# Tuning a nanobody against a HicB family antitoxin

A tryptophan on one of the target's strands is the landmark of this site, with acidic residues and a partly hydrophobic helix nearby. The target is a bacterial HicB family antitoxin from a type II toxin-antitoxin system, possibly just one domain of it, and the binder is a 123-residue nanobody. All structures were modelled, and every verdict on binding is a prediction from those models, not a measurement.

Target sequence: MLEPDRYTYHVKWSEEDEEYVALCAKFPSLSWLDESPEVALHGIRRLVADVVADLEANDEVIPKPIAVR

Starting nanobody: QVQLVESGGGLVQAGGSLRLSCAASGSTSNFYRMGWYRQAPGKERELVAAITDDGRIKYADSVKGRFTISRDNAKNTVYLQMNSLKPEDTAVYYCNFRQRVWERLSFTYERYWGKGTPVTVSS

Numbering is sequential along each chain, not an antibody scheme. Mutations are always in the nanobody, and each design was compared with its parent, the best design up to that point.

## 1. E103→D

E103 in CDR3 had no steady contact with the target. Shortening it to aspartate was predicted to stabilize the complex, and this design became the parent. D103 made no steady contact either, so the contacts do not explain the gain.

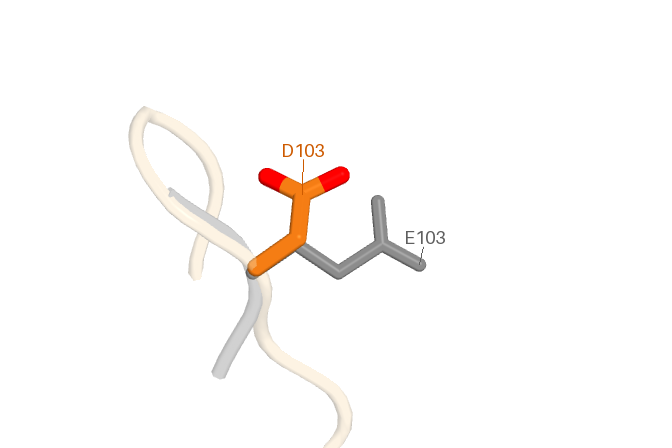
E103→D, with no target residue close enough to draw; close-ups show old side chains in gray, new ones in orange and target residues in blue. Only one of the repeated predictions is pictured each time, with dashes for its possible hydrogen bonds; some don't hold up in repeat predictions, and the text doesn't count them.

## 2. R104→F, S106→N

In CDR3, R104 lay against the target's D54 and formed salt bridges with D54 and E60, while S106 only grazed target S29 and L30. The design ranked far worse, with no reliable binding pose. Phenylalanine cannot pair with carboxylates, which makes it the likelier culprit, though the mutations were not separated.

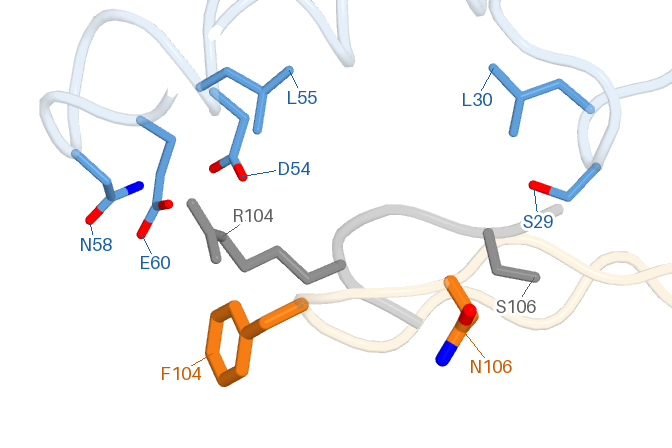
R104→F and S106→N with target S29, L30, D54, L55, N58 and E60.

## 3. T52→R, S106→Q, T108→L

T52 in CDR2 had no lasting contact, S106 brushed the target's S29 and L30, and T108 in CDR3 hydrogen-bonded to target S31. The modelled interface deteriorated.

R52 gained salt bridges to target E19 and D34, and Q106 rested on S29. The nanobody's R100 and F107 also picked up packing on target W32 and L30, respectively. But L108 made no steady contact, R98 lost its salt bridge to target D17, and F107 lost its backbone hydrogen bond to target S31. Those losses may have outweighed the additions.

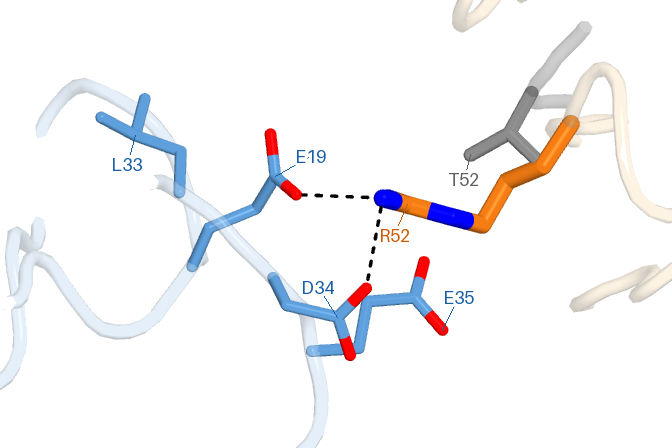
T52→R with target E19, L33, D34 and E35.

## 4. T108→D

This mutation put a carboxylate in place of the threonine that hydrogen-bonded to the target's S31. The predicted effect was strongly negative, and no dependable pose emerged. Extra negative charge near an acidic target might have been costly in this parent, but aspartate can also accept a hydrogen bond from serine, so the cause was unclear.

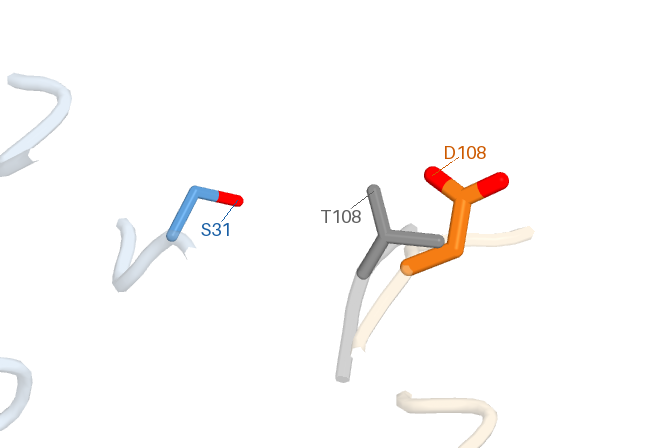
T108→D beside target S31.

## 5. R104→K

Lysine kept the positive charge of R104, which bridged the target's D54 and E60. The swap was expected to reduce affinity sharply, and the nanobody could not be placed with confidence. Charge alone was apparently not enough. Arginine's longer reach and broad guanidinium group probably let it engage both carboxylates in a way lysine could not.

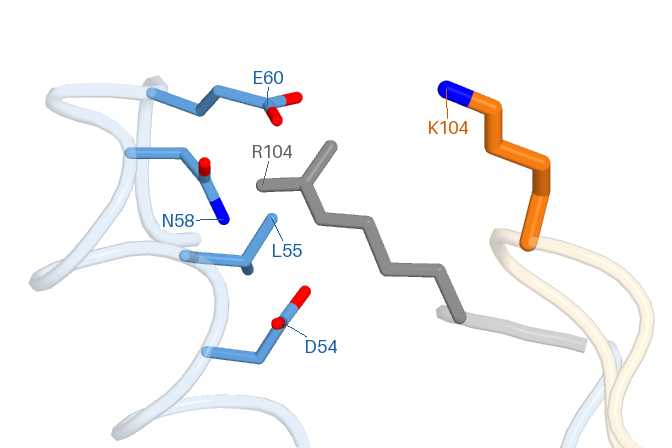
R104→K with target D54, L55, N58 and E60.

## 6. R56→H, K58→Y

In CDR2, R56 formed salt bridges with the target's D34 and E35, and K58 hydrogen-bonded to the backbone of target E18. Replacing both was predicted to destabilize the complex severely, leaving no credible pose. Histidine is mostly neutral and tyrosine is uncharged, so the loop plausibly lost its attraction to this acidic patch.

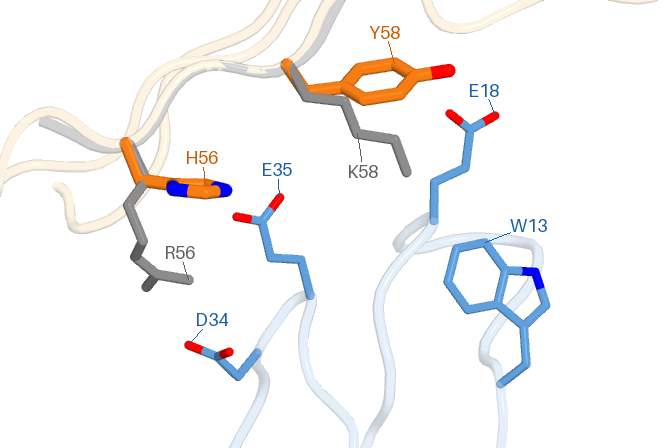
K58→Y and R56→H, laid onto the parent's pose, with target W13, E18, D34 and E35.

## 7. R98→Y, S106→G, R111→F

R98 in CDR3 held the target's D17 through packing, a salt bridge and a hydrogen bond to its backbone. R111, also in CDR3, paired with target E16 and D17, while S106 skimmed S29 and L30. This design ranked far below the parent and had no trustworthy pose. Aromatic rings likely left the acidic loop without counter-charges, and glycine may have loosened CDR3.

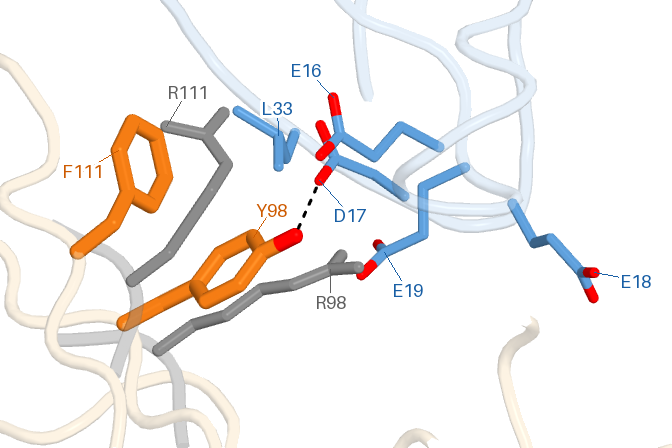
R98→Y and R111→F with target E16, D17, E18, E19 and L33.

## 8. F107→P, Y109→W, R111→Y

F107 in CDR3 made backbone-to-backbone hydrogen bonds with the target's S29 and S31 and packed against its W32 and L47. Y109 sat on target W32 and L33 and hydrogen-bonded to the L33 backbone. R111 paired with target E16 and D17.

The modelled interface deteriorated badly, with no convincing pose. Proline lacks a backbone NH and could have disrupted the strand-like pairing, but either companion mutation could also have been responsible.

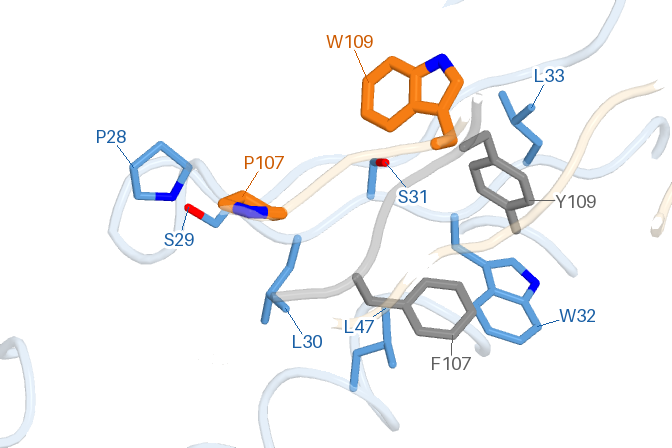
F107→P and Y109→W, laid onto the parent's pose, with target P28, S29, L30, S31, W32, L33 and L47.

## 9. L105→R

L105 in CDR3 rested against L55 on the target's helix. With arginine there, the predicted effect was heavily negative and the pose became unreliable. Although target D54 and E60 were nearby, this position probably needed a snug nonpolar fit more than another charge.

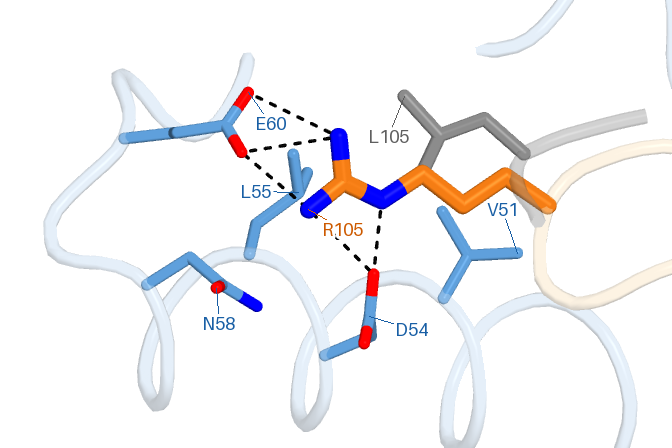
L105→R with target V51, D54, L55, N58 and E60.

## 10. Y109→W, R111→Y

Here F107 stayed, and the mutations replaced Y109, which sat on the target's W32 and L33, and R111, which paired with target E16 and D17. The design ranked much worse and gave no secure pose. The proline of design 8 was therefore not needed for a large loss. Tryptophan's bulk, its missing hydroxyl or the lost arginine charge could each have contributed.

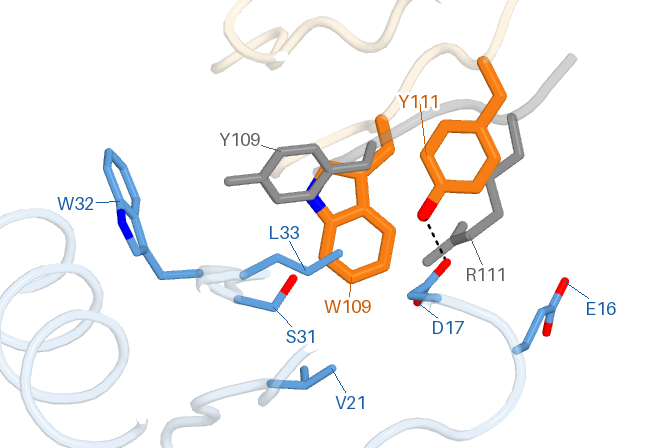
Y109→W and R111→Y with target E16, D17, V21, S31, W32 and L33.

## 11. L105→F

Phenylalanine replaced the leucine that touched the target's L55, keeping the position hydrophobic. It was predicted to destabilize the complex greatly, and no clear pose was found. Together with L105→R, this suggested that size and shape mattered, since both replacements were larger than leucine.

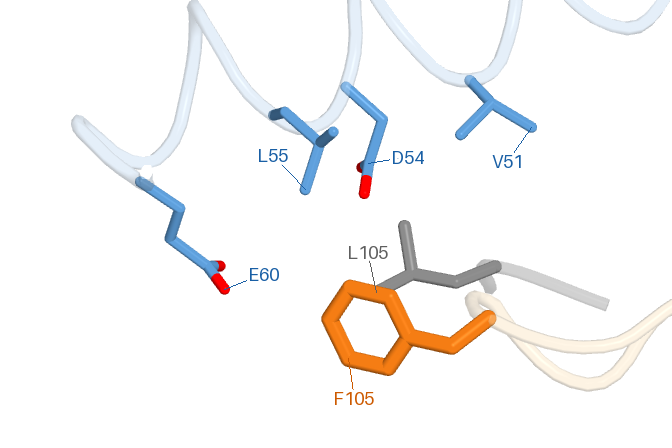
L105→F with target V51, D54, L55 and E60.

## 12. R33→H, R104→E, T108→W

R33 in CDR1 hydrogen-bonded to the backbone of the target's D17, R104 bridged target D54 and E60, and T108 bonded to target S31. A steep drop in affinity was predicted, with no well-defined pose. Glutamate at 104 would be expected to repel both former partners, although the other mutations also removed side chains that made polar contacts.

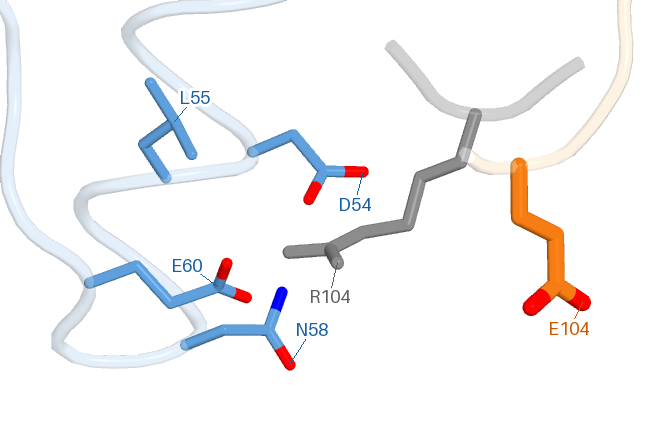
R104→E, laid onto the parent's pose, with target D54, L55, N58 and E60.

## 13. N30→D, F31→I, T108→D

N30 and F31 in CDR1 had no steady target contacts, and T108 hydrogen-bonded to the target's S31. The modelled interface improved, and all three mutations were carried into the new parent.

D108 kept the bond to target S31, while D30 and I31 made no lasting contact. T108→D alone had ranked far worse in design 4, so its effect depended on the CDR1 changes. They may have altered how the loops sat, but the contacts offer no explanation.

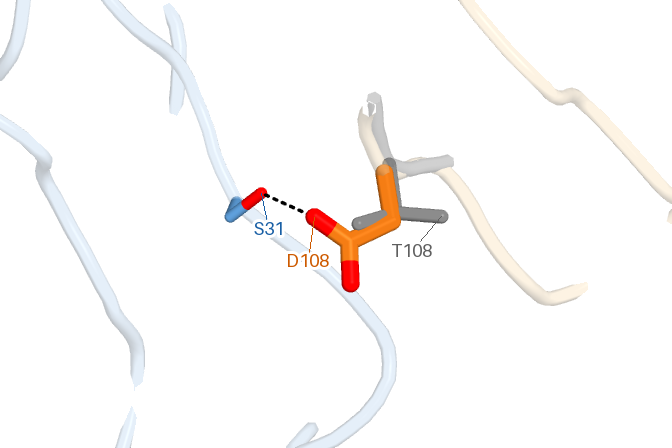
T108→D next to target S31.

## 14. Y32→S, S106→N

The nanobody's Y32, in CDR1, hydrogen-bonded to target E19 and lay against E19 and L33. S106 now rested on target S29. The pair was expected to enhance affinity, and the design became the parent.

N106 kept that packing and added a hydrogen bond to target S29, while the nanobody's S32 made no steady contact. In the framework, Y37 gained a hydrogen bond to the backbone of target E16, and the nanobody's L47 a backbone hydrogen bond to target E18. R98 stopped packing on target D17. Removing the tyrosine may have let the framework settle closer, but neither mutation was tested alone.

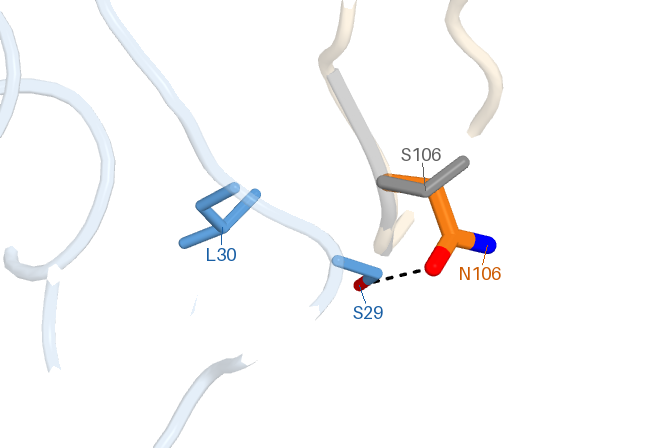
S106→N with target S29 and L30.

## 15. F107→L, Y109→W, R111→Y

F107 paired with the backbone of target S29 and S31 and packed on target W32 and L47. Y109 covered target W32 and L33 and bonded to the L33 backbone, while R111 lay against target E16 and salt-bridged D17. The design ranked far worse.

L107 retained the packing but lost the bond to target S31. W109 still covered W32 and L33, but hydrogen-bonded to S31 instead of L33. Y111 offered target D17 only a hydrogen bond. The nanobody's R100 gained packing on target W32, while its Y37 and L47 lost their hold on target E16 and E18. A weaker grip on the acidic loop probably contributed.

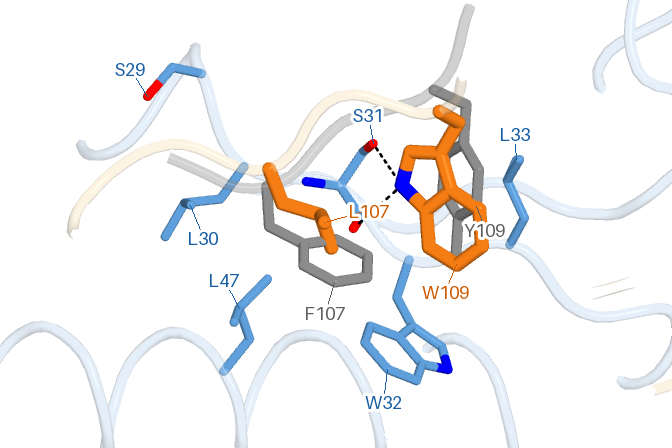
F107→L and Y109→W with target S29, L30, S31, W32, L33 and L47.

## 16. Y109→A

Alanine removed the ring and hydroxyl of Y109, which packed on the target's W32 and L33 and bonded to the L33 backbone. The predicted effect was severely negative, with no reliable pose. This single mutation pointed to the tyrosine as an anchor, probably because it combined nonpolar packing with a well-placed hydrogen bond.

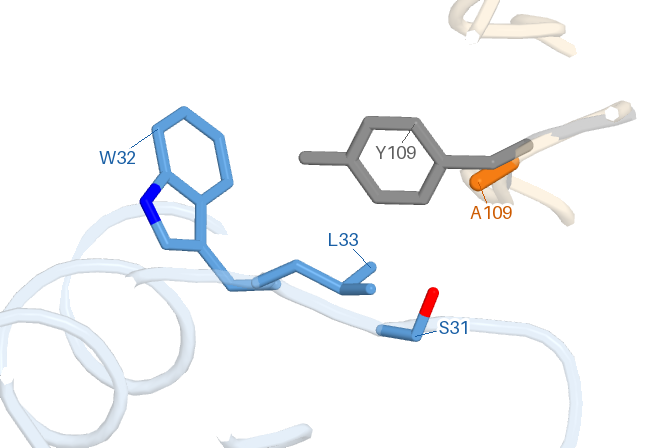
Y109→A with target S31, W32 and L33.

## 17. K58→R, R104→G, Y109→E

K58 bonded to the backbone of the target's E18, R104 bridged target D54 and E60, and Y109 covered target W32 and L33. The combination was predicted to destabilize the complex drastically, and no pose could be trusted. Positions 104 and 109 had each been sensitive alone, so the result said little about K58→R.

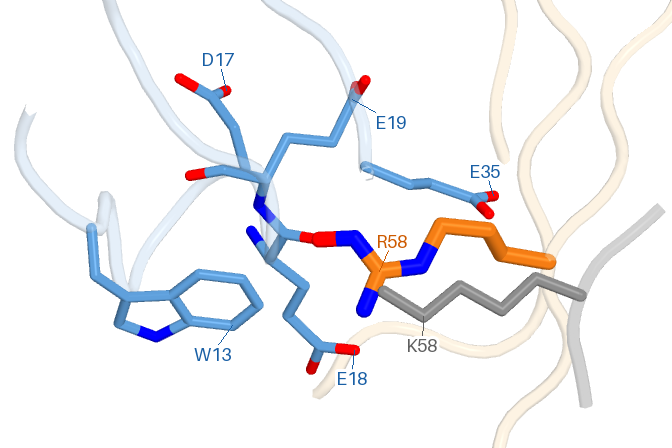
K58→R with target W13, D17, E18, E19 and E35.

## What this target wants from a binder

Design 14 was the best overall, carrying N30→D, F31→I, Y32→S, E103→D, S106→N and T108→D. It ranked far better than the start, though its predicted interface was only moderately confident.

Final nanobody: QVQLVESGGGLVQAGGSLRLSCAASGSTSDISRMGWYRQAPGKERELVAAITDDGRIKYADSVKGRFTISRDNAKNTVYLQMNSLKPEDTAVYYCNFRQRVWDRLNFDYERYWGKGTPVTVSS

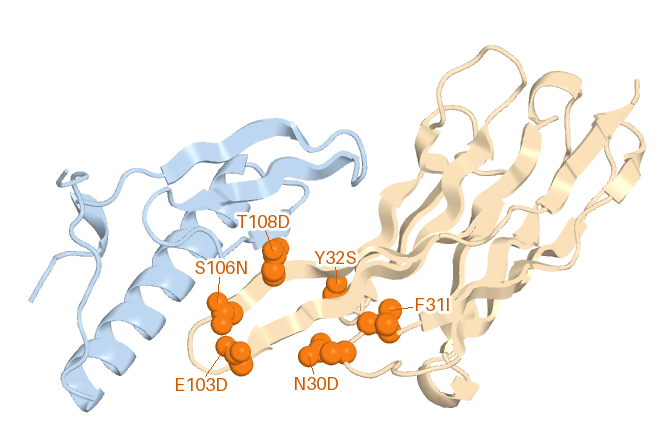
The final complex, with the target in pale blue, the nanobody in pale orange and side chains that differ from the start as orange spheres.

The predictions favored a CDR3 that ran along the target's S29 to L33. The nanobody's F107 supplied backbone pairing and packing, Y109 covered target W32 and L33, and the small polar N106 and D108 hydrogen-bonded to target S29 and S31. At the helix, they favored arginine at 104 for target D54 and E60, and leucine at 105 against target L55. Single mutations gave the clearest support to R104, L105 and Y109.

Around this core, the models favored basic side chains facing the target's acids: R33, R98 and R111 at target D17 and E19, K58 at the E18 backbone, and R56 at D34 and E35. These were only changed in combinations, so their individual weights are uncertain. Framework Y37, L47 and W113 added contacts with target E16 and E18.

The predictions argued against removing those charges, using lysine at 104, enlarging 105, replacing Y109, or adding D108 without its accompanying CDR1 changes. Every predicted gain came from mutating peripheral positions or small polar contacts while leaving the anchors intact.